# Editing a minibinder against a DUF4276 family protein

The target is a DUF4276 family protein from unclassified Planctomycetota, possibly a single domain of it. Its site combines helices and loops from both ends of the chain.

Target sequence: MNRVRVLVEGQTEESFVNKVIAPHLTNRGVHIYPILLRGRGGSFRYQRARKEIGNSLKEDRGLFCTTLVDFYGMPTDWPGRSQANSHSDTGEKARVVEQALLADVQQLMGDSFDPVRFIPYVQMHEFEAILFSDPNRLSESLGRRDLSDRFVAIREAFSCPEEINDNEQTAPSKRILAICPDYKKVIDGTVAAGKIGLSSIRDECPHFNEWVCKLEKLGEDS

Starting binder, 63 residues: QFAGLSPSQKFDLAVYLYQNGIEFDFNEFDFADYFFNDDDDDDDDYDPDTQRAYFLRYLERLR

Predicted complex (target, then binder):
Amino acid sequence: MNRVRVLVEGQTEESFVNKVIAPHLTNRGVHIYPILLRGRGGSFRYQRARKEIGNSLKEDRGLFCTTLVDFYGMPTDWPGRSQANSHSDTGEKARVVEQALLADVQQLMGDSFDPVRFIPYVQMHEFEAILFSDPNRLSESLGRRDLSDRFVAIREAFSCPEEINDNEQTAPSKRILAICPDYKKVIDGTVAAGKIGLSSIRDECPHFNEWVCKLEKLGEDS
Amino acid sequence: QFAGLSPSQKFDLAVYLYQNGIEFDFNEFDFADYFFNDDDDDDDDYDPDTQRAYFLRYLERLR
């Protein structure tokens, strides 16, 4: 079974990996487990992430490493982050950061490094975007079916959940909090993601689906 | 007892114990990172009773 270490920003992403992603990948011969670099409220600075990626890849030559990090709120010390600001296309923003991450990890690891061992992934624009993959199940998971039309209205304003964006006033989590002020990111976000289900998220979120496909291919039969 | 467990492992253990009717001292855990939002403008110190209430809400919503 191939092993994948995923660098996660916080407890929400950690729980999502453990409860939603890992069971799916285990059935496909892939063991994925998260590494949380810091608790809530701290900055997610690149030099810490870079050190952990390098350490993981050096400690175990058979290990793959990936990331699950939000574009929104990403510190500007991350490779490609400032350059992504010159693009309006969501996919291009993600590619600019992801390509810069891979290039920096290749430089860190040296000429003998096999780049397939590092799979950079940036969640556009924020983790909570994927919860809009099924706005009716989102409202149900919050115990607030009465809010379903409001979540549907948000989803319908965008071509896919990954387009829900992109500033401090309109980020996906801010939109949820505006409708449901008692929303708690870690516990409610994880329950919602599980009830919405991985299949629905993959159907609605092309960039996320590409990431899961890459991870699936690390299995013995992929 | 709980030495060496990560915060997520402790949370999963508490869920397991509760769901199986196994008595445990909830106050030996600190789950503030699970119940505290960075986006809130008021950061309250959550006491054990508040954390217990959120824990029970989580379990109810899992069903």
């Amino acid at each position: 079974m191939n092993r994948v270490r995923v660098l996660v920003e916080g407890q929400t992403e950690e729980s999502f990996v453990n409860k939603v992603i890992a069971p799916h990948l285990t059935n496909r011969g892939v063991h994925i487990y998260p590494i949380l670099l810091r608790g809530r409220g701290g900055s997610f600075r690149y030099q810490r992430a870079r050190k952990e990626i390098g350490n993981s890849l050096k400690e175990d030559r058979g290990l793959f490493c990936t990331t699950l990090v939000d574009f929104y709120g990403m510190p500007t010390d991350w490779p490609g982050r400032s350059q992504a600001n010159s693009h309006s296309d969501t996919g291009e923003k993600a590619r600019v950061v992801e390509q810069a991450l891979l290039a920096d990890v290749q430089q860190l690891m040296g000429d003998s490094f096999d780049p397939v061992r590092f799979i950079p992934y940036v969640q556009m624009h924020e983790f909570e975007a994927i919860l809009f993959s099924d706005p009716n199940r989102l409202s149900e998971s919050l115990g607030r079916r009465d809010l379903s039309d409001r979540f549907v209205a948000i989803r319908e304003a965008f071509s896919c959940p990954e387009e829900i964006n992109d500033n401090e006033q309109t980020a996906p989590s801010k939109r949820i909090l505006a409708i449901c002020p008692d929303y708690k990111k870690v516990i409610d976000g994880t329950v919602a993601a599980g009830k919405i289900g991985l299949s629905s998220i993959r159907d609605e979120c092309p960039h996320f689906n590409e990431w899961v496909c890459k991870l699936e291919k690390l299995g013995e039969d992929s | 007892q709980f030495a060496g467990l990560s915060p997520s492992q402790k949370f999963d253990l508490a869920v397991y114990l509760y769901q199986n009717g196994i008595e445990f001292d909830f106050n030996e855990f600190d789950f503030a990172d699970y119940f505290f939002n960075d986006d809130d403008d008021d950061d309250d110190d959550y006491d054990p009773d508040t954390q217990r209430a959120y824990f029970l809400r989580y379990l109810e919503r899992l069903r």

All structures and outcomes here are computational predictions, not assay results. Each mutant is built from, and compared with, the best design so far, called the incumbent. Edited residues always belong to the binder.

## 1. Position 32

Serine goes in place of Ala32, which grazes target Arg40 from helix 2. The predicted verdict is inconsequential, and the incumbent stays. Serine is equally peripheral, so its hydroxyl probably adds little.

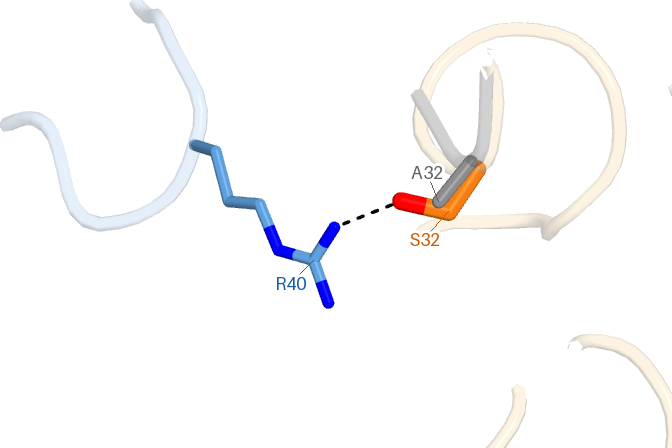
Serine in place of Ala32 near target Arg40, with the old side chain gray, the new orange and the target blue. Throughout, dashed lines are the polar contacts of just the one model drawn; the text follows the consensus of the predictions, so the two can differ.

## 2. Position 35

Isoleucine goes in place of Phe35, which packs against target Ile187 from helix 2. Modelled binding shows a gain, making this the incumbent. Ile35 keeps that contact and binder Phe11 joins it, while binder Tyr34 and Tyr54 gain hydrogen bonds to target Ser15 and Asp182, respectively. Binder Asp33 loses its hold on target Gln11. The smaller hydrophobic side chain may let its neighbours settle closer.

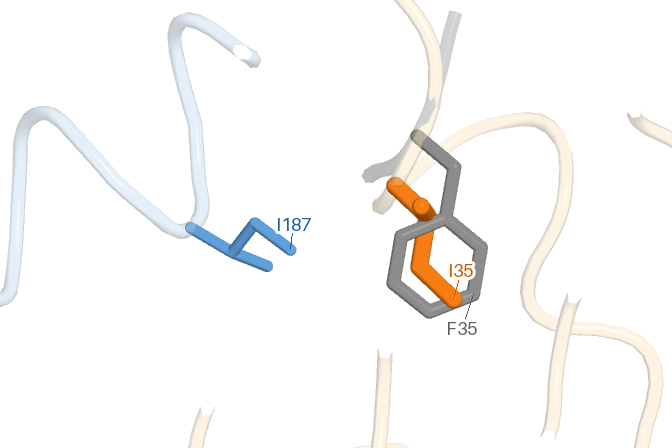
Isoleucine in place of Phe35, beside target Ile187.

## 3. Positions 33, 54 and 57

This mutant has alanine in place of Asp33, phenylalanine in place of Tyr54 and leucine in place of Arg57. Asp33 lies against target Arg40. In helix 3, Tyr54 hydrogen-bonds to target Asp182 and rests on target Lys184 and Ile187, while Arg57 forms salt bridges with target Asp182 and Asp188.

Binding likely gets much weaker, and the edits are dropped. No reliable pose emerges. Leaving the target's aspartates without those polar partners is a plausible cause.

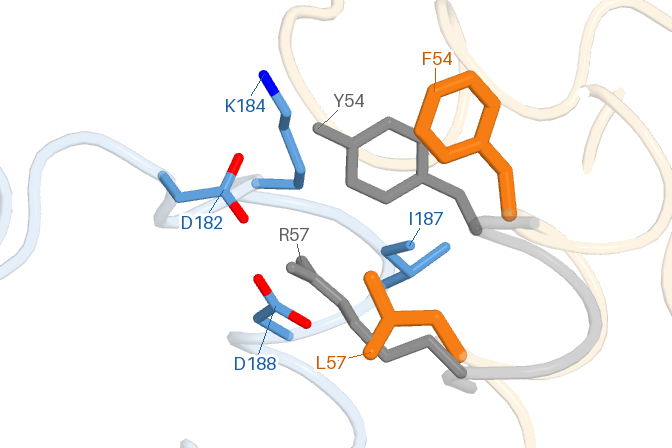
Leucine in place of Arg57 and phenylalanine in place of Tyr54, overlaid on the incumbent's pose with target Asp182, Lys184, Ile187 and Asp188.

## 4. Positions 8, 37 and 63

Glutamate goes in place of Ser8, alanine in place of Asn37 and glutamine in place of Arg63. Ser8, in helix 1, hydrogen-bonds to target Glu14, and loop residue Asn37 to the backbone of target Tyr183 and Lys185. Arg63 bonds through its own backbone to target Lys195.

The predicted verdict is beneficial, and all three edits carry forward. Glu8 hydrogen-bonds to target Ser15 and Asn18 and pairs with target Lys19, perhaps outweighing repulsion from target Glu14. Ala37 and binder Asp38 settle against target Gln11, and Gln63 keeps the backbone bond. No single edit can be credited.

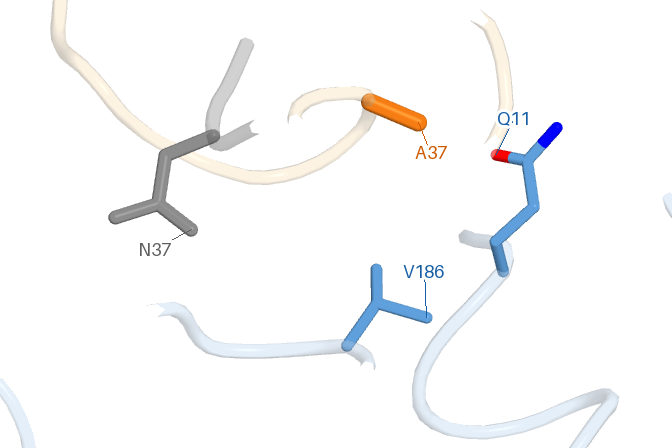
Alanine in place of Asn37 near target Gln11 and Val186, with the earlier binder overlaid on the mutant's pose.

## 5. Positions 30, 39 and 51

The edits are asparagine in place of both Asp30 and Asp39, and valine in place of Gln51. Only loop residue Asp39 engages the target, lying against its Lys184 and Lys185 and bonding to the latter's backbone.

Modelled binding is at parity, so the incumbent stays. Asn39 keeps the backbone bond, which needs no charge, and the other new residues make no lasting contact.

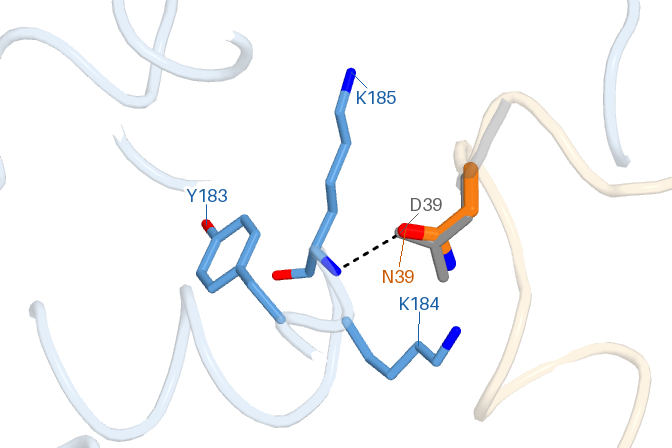
Asparagine in place of Asp39, beside target Tyr183, Lys184 and Lys185.

## 6. Positions 11, 33 and 37

Aspartate goes in place of Phe11, asparagine in place of Asp33 and valine in place of Ala37. Phe11 covers target Ile187 from helix 1, Asp33 brushes target Gln11, and Ala37 sits against that glutamine.

The expected effect is far weaker binding, and the mutant is discarded. Its placement is uncertain. A charge probably suits the hydrophobic contact poorly, and valine may crowd the loop.

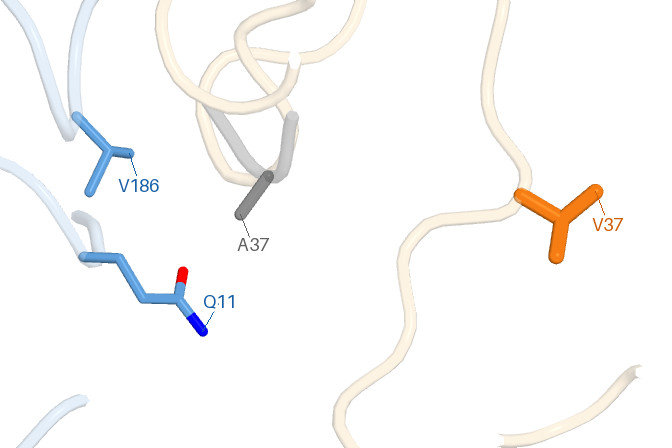
Valine in place of Ala37, overlaid on the incumbent's pose near target Gln11 and Val186.

## 7. Positions 31, 39, 46 and 50

This mutant has leucine in place of Phe31, asparagine in place of both Asp39 and Tyr46, and valine in place of Thr50. Asp39 lies along target Lys184 and Lys185, Tyr46 skims that Lys184, and the others have no steady contact.

The prediction is beneficial, and this becomes the incumbent. Asn39 preserves the old contacts, the other new residues stay off the target, and binder Ile35 loosens from target Ile187. The contacts do not explain the gain, and Asn39 brought none in mutant 5.

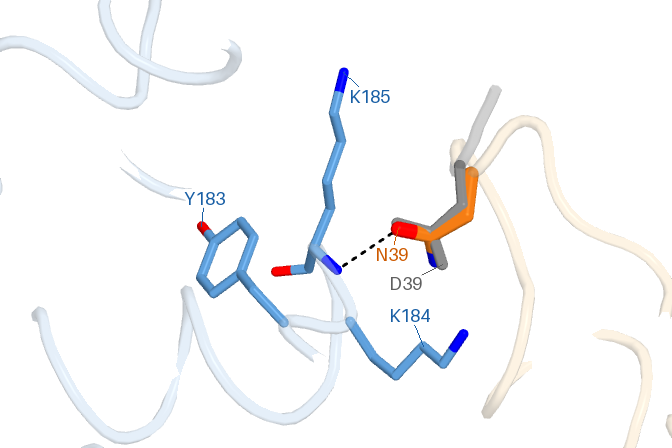
Asparagine in place of Asp39, with target Tyr183, Lys184 and Lys185.

## 8. Position 2

Leucine goes in place of Phe2, a loop residue without a stable target contact. Predicted binding is level with the incumbent, which stays. Leu2 is also clear of the target, probably explaining the indifference.

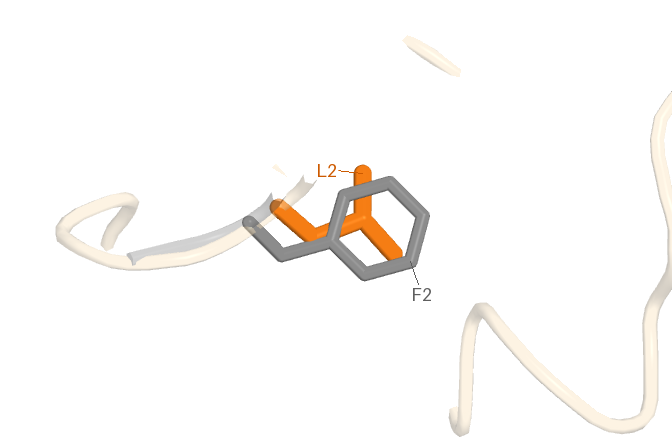
Leucine in place of Phe2, with no target residue close enough to draw.

## 9. Positions 8, 35 and 39

The edits restore serine in place of Glu8, phenylalanine in place of Ile35 and aspartate in place of Asn39. Glu8 engages target Ser15, Asn18 and Lys19, Ile35 lightly touches target Lys184 and Ile187, and Asn39 bonds to the backbone of target Lys185.

Binding likely gets much weaker, so the reversions are dropped. The model finds no dependable pose. Serine lacks glutamate's reach and charge, and phenylalanine's bulk may add to the cost.

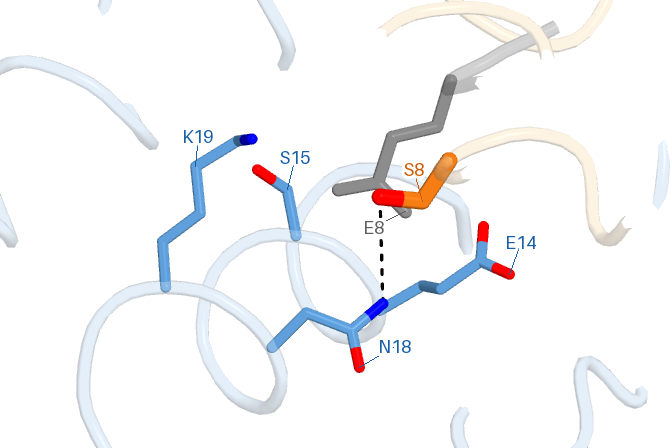
Serine in place of Glu8, with target Glu14, Ser15, Asn18 and Lys19.

## 10. Positions 11, 12 and 40

Valine goes in place of Phe11, and glutamate in place of both Asp12 and Asp40. Phe11 rests on target Ile187, Asp12 pairs with target Lys19, and Asp40 grazes target Lys174.

The computed verdict is strongly detrimental, and the incumbent stays. The mutant cannot be placed with confidence. Since both acids keep their charge, losing the aromatic ring is the likelier cause, though it is not isolated.

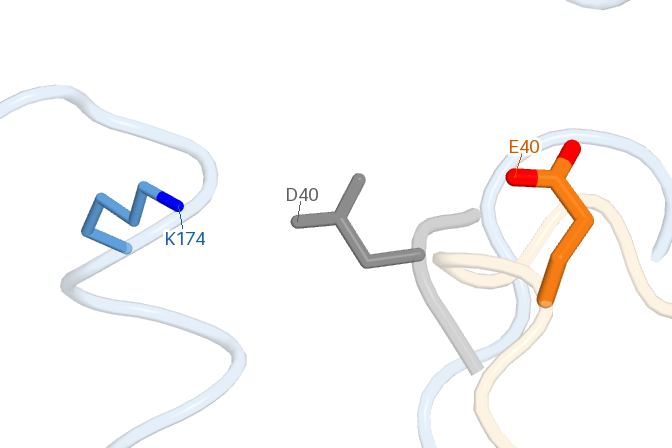
Glutamate in place of Asp40, overlaid on the incumbent's pose near target Lys174.

## 11. Positions 8, 34, 39 and 57

This mutant has lysine in place of Glu8, phenylalanine in place of Tyr34, valine in place of Asn39 and glutamate in place of Arg57. On the target, Glu8 pairs with Lys19, and Arg57 with Asp182 and Asp188. Tyr34 bonds to the target's Ser15 and covers its Val186 and Ile187, while Asn39 bonds to its Lys185 backbone.

Modelled binding shows a large loss, and nothing carries forward. No trustworthy pose results. The charge reversals probably turn attraction into repulsion, and the other edits remove hydrogen-bonding groups.

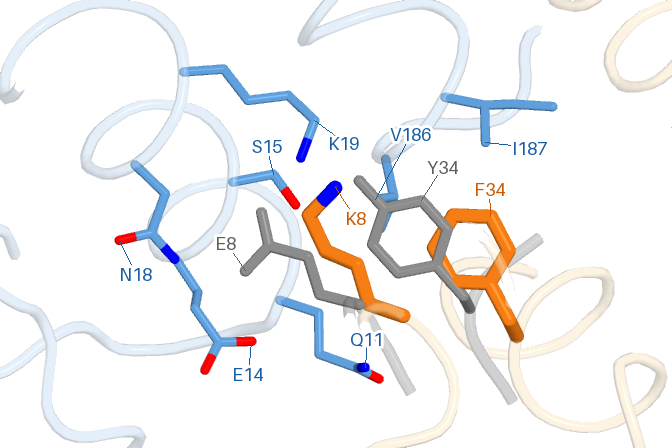
Lysine in place of Glu8 and phenylalanine in place of Tyr34, overlaid on the incumbent's pose with target residues including Ser15, Lys19 and Ile187.

## 12. Positions 37, 39 and 59

Glycine goes in place of Ala37, aspartate in place of Asn39 and isoleucine in place of Leu59. Ala37 meets target Gln11, Asn39 lies along target Lys184 and Lys185, and Leu59 has no steady partner.

The expected effect is far weaker binding, and the edits are discarded. Gly37 only brushes the glutamine, while Asp39 and Ile59 make no lasting contact. Aspartate holds on at position 39 in other designs, so glycine's flexibility may be unsettling the loop.

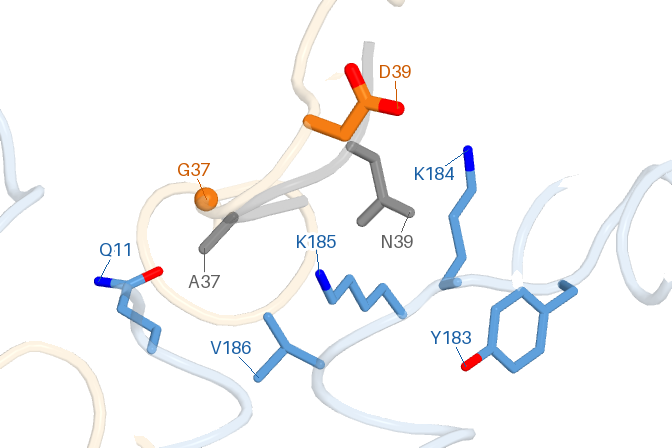
Aspartate in place of Asn39 and glycine in place of Ala37, with target Gln11 and Tyr183 through Val186.

## 13. Position 49

Glutamate goes in place of Asp49, a helix 3 residue with no steady target contact. The predicted verdict is inconsequential, and the incumbent stays. Glu49 keeps the charge and likewise finds no partner.

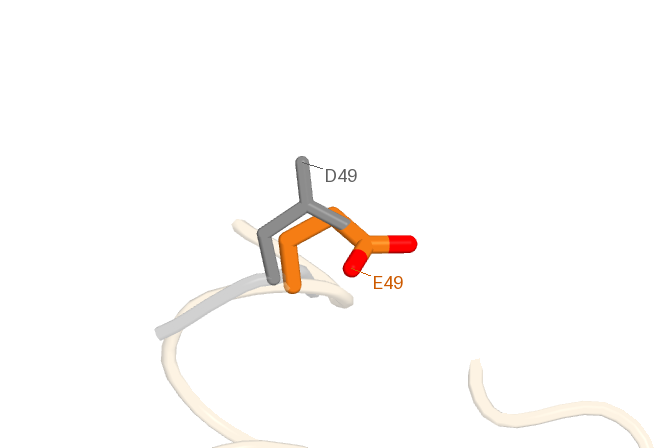
Glutamate in place of Asp49, with no target residue in drawing range.

## 14. Positions 3, 10 and 60

The edits are aspartate in place of Ala3, arginine in place of Lys10 and arginine in place of Glu60, none of which holds the target. Computed binding is at parity, and the edits are not kept. Binder Tyr34 gains a hydrogen bond to target Lys19, but the new residues stay off the interface, where charge changes seem tolerated.

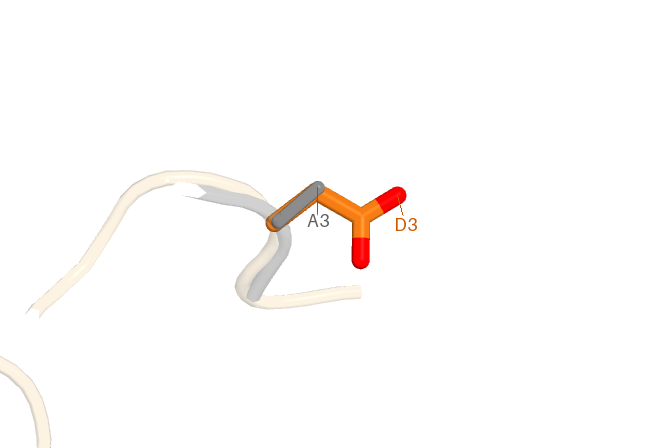
Aspartate in place of Ala3, with no target residue near enough to show.

## 15. Positions 57, 61 and 62

In helix 3, glutamine goes in place of Arg57, lysine in place of Arg61 and isoleucine in place of Leu62. Arg57 pairs with target Asp182 and Asp188. Arg61 shares that Asp188 and bonds to the backbone of target Leu142, while Leu62 skims target Val191 and Lys195.

Binding likely gets weaker, so the incumbent stays. Gln57 disengages, Lys61 keeps the salt bridge but loses the bond to target Leu142, and Ile62 remains marginal. Arginine's combination of charge and hydrogen-bond donors probably matters here.

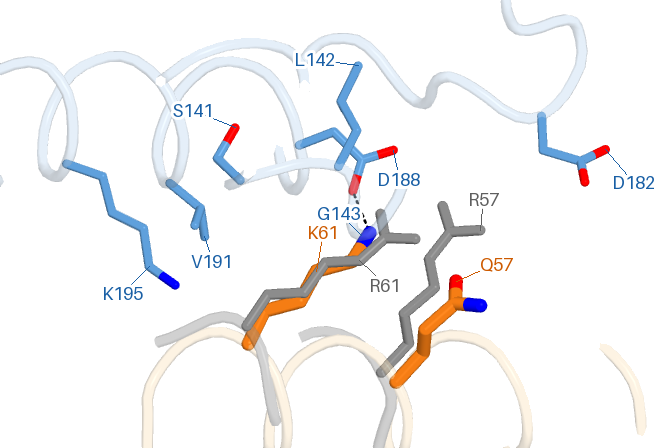
Lysine in place of Arg61 and glutamine in place of Arg57, with target residues including Leu142, Asp182 and Asp188.

## 16. Positions 11, 39 and 54

This mutant has methionine in place of Phe11, aspartate in place of Asn39 and asparagine in place of Tyr54. Phe11 and Tyr54 both rest on target Ile187, Tyr54 and Asn39 meet target Lys184, and Asn39 also holds target Lys185.

The predicted verdict is detrimental, and the edits are dropped. Met11 loses contact, Asn54 retains only target Ile187, and binder Arg57 loses its salt bridge to target Asp182. Asp39 keeps the old contacts, which points toward the missing rings as the cause.

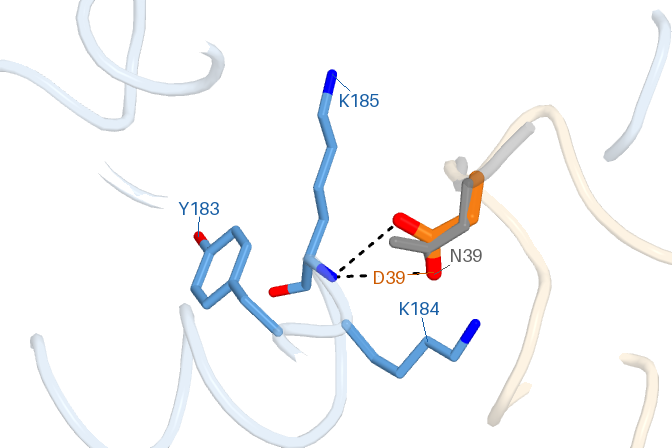
Aspartate in place of Asn39, beside target Tyr183, Lys184 and Lys185.

## 17. Position 3

Aspartate goes in place of Ala3, a loop residue away from the interface. Modelled binding matches the incumbent, which stays. Asp3 finds no partner, consistent with mutant 14.

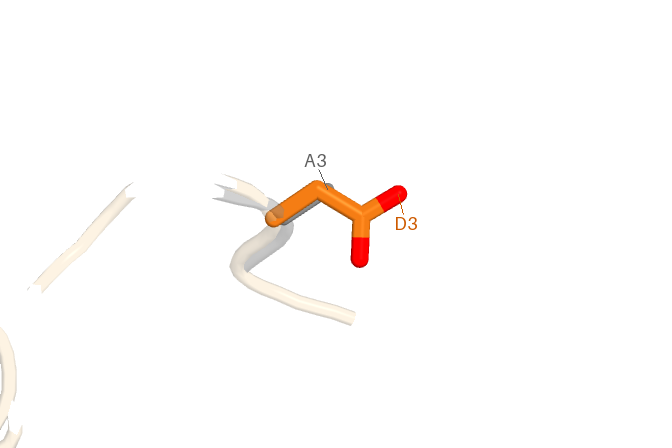
Aspartate in place of Ala3, with no target residue close enough to draw.

## 18. Positions 3, 45 and 51

The edits are aspartate in place of Ala3, alanine in place of loop residue Asp45 and valine in place of Gln51 in helix 3. None of the old residues steadily touches the target.

Binding likely gets stronger, and all three edits are kept. The new residues also make no steady contact, but binder Asp42 gains a salt bridge to target Lys184 and binder Ile35 returns to target Ile187. Binder Glu8 now packs against target Lys19 without a salt bridge. The effect is probably indirect. Asp3 and Val51 appeared in earlier neutral mutants, which suggests a role for Ala45 without isolating it.

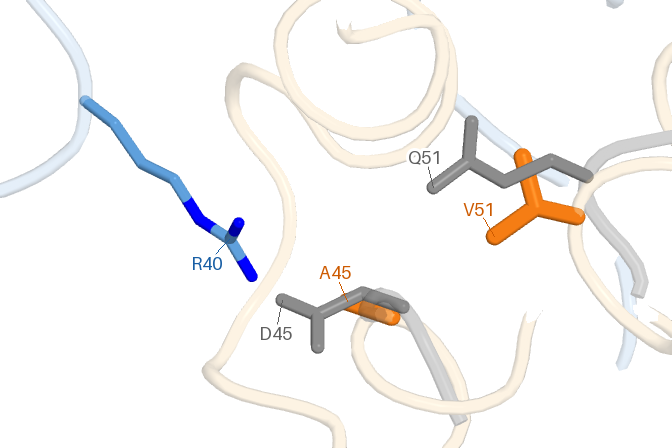
Alanine in place of Asp45 and valine in place of Gln51, with target Arg40.

## The final design

Mutant 18 is the best overall, combining the edits of mutants 2, 4, 7 and 18. It is predicted to bind far better than the start, with a confidently modelled interface.

Final sequence: QFDGLSPEQKFDLAVYLYQNGIEFDFNEFDLADYIFADNDDDDDANDPDVVRAYFLRYLERLQ

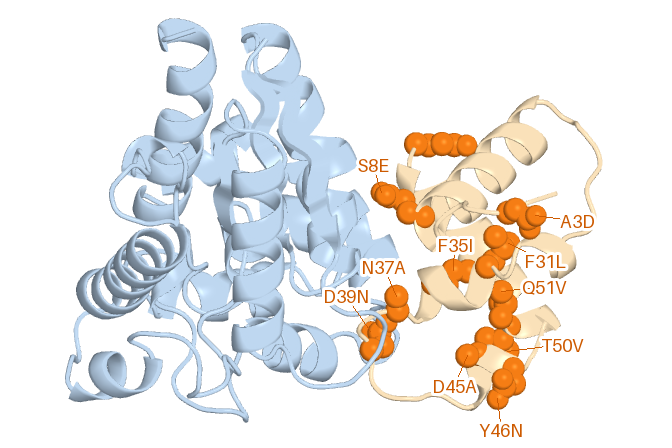
The whole final complex, with the target pale blue, the binder pale orange and side chains that differ from the start as orange spheres.

## What the target wants

The predictions favor hydrophobic cover over target Val186, Ile187 and Val191, supplied by binder Phe11, Tyr34, Ile35, Tyr54 and Tyr58. Isoleucine over phenylalanine at position 35 is the only gain traced to a single edit.

Around that patch, they favor binder arginines at 57 and 61 for target Asp182 and Asp188, and binder Glu8 and Asp12 facing target Ser15, Asn18 and Lys19. In the binder's loop, they favor a compact Ala37 against target Gln11, Asp38 bonding to target Gln11 and Thr12, and Asn39 along target Lys184 and Lys185, although aspartate can make the same contacts there.

On the evidence of combined edits, the changes to avoid in the binder are removing the ring at 11, replacing Tyr54 or Arg57, reversing interface charges, and putting glycine or valine at 37.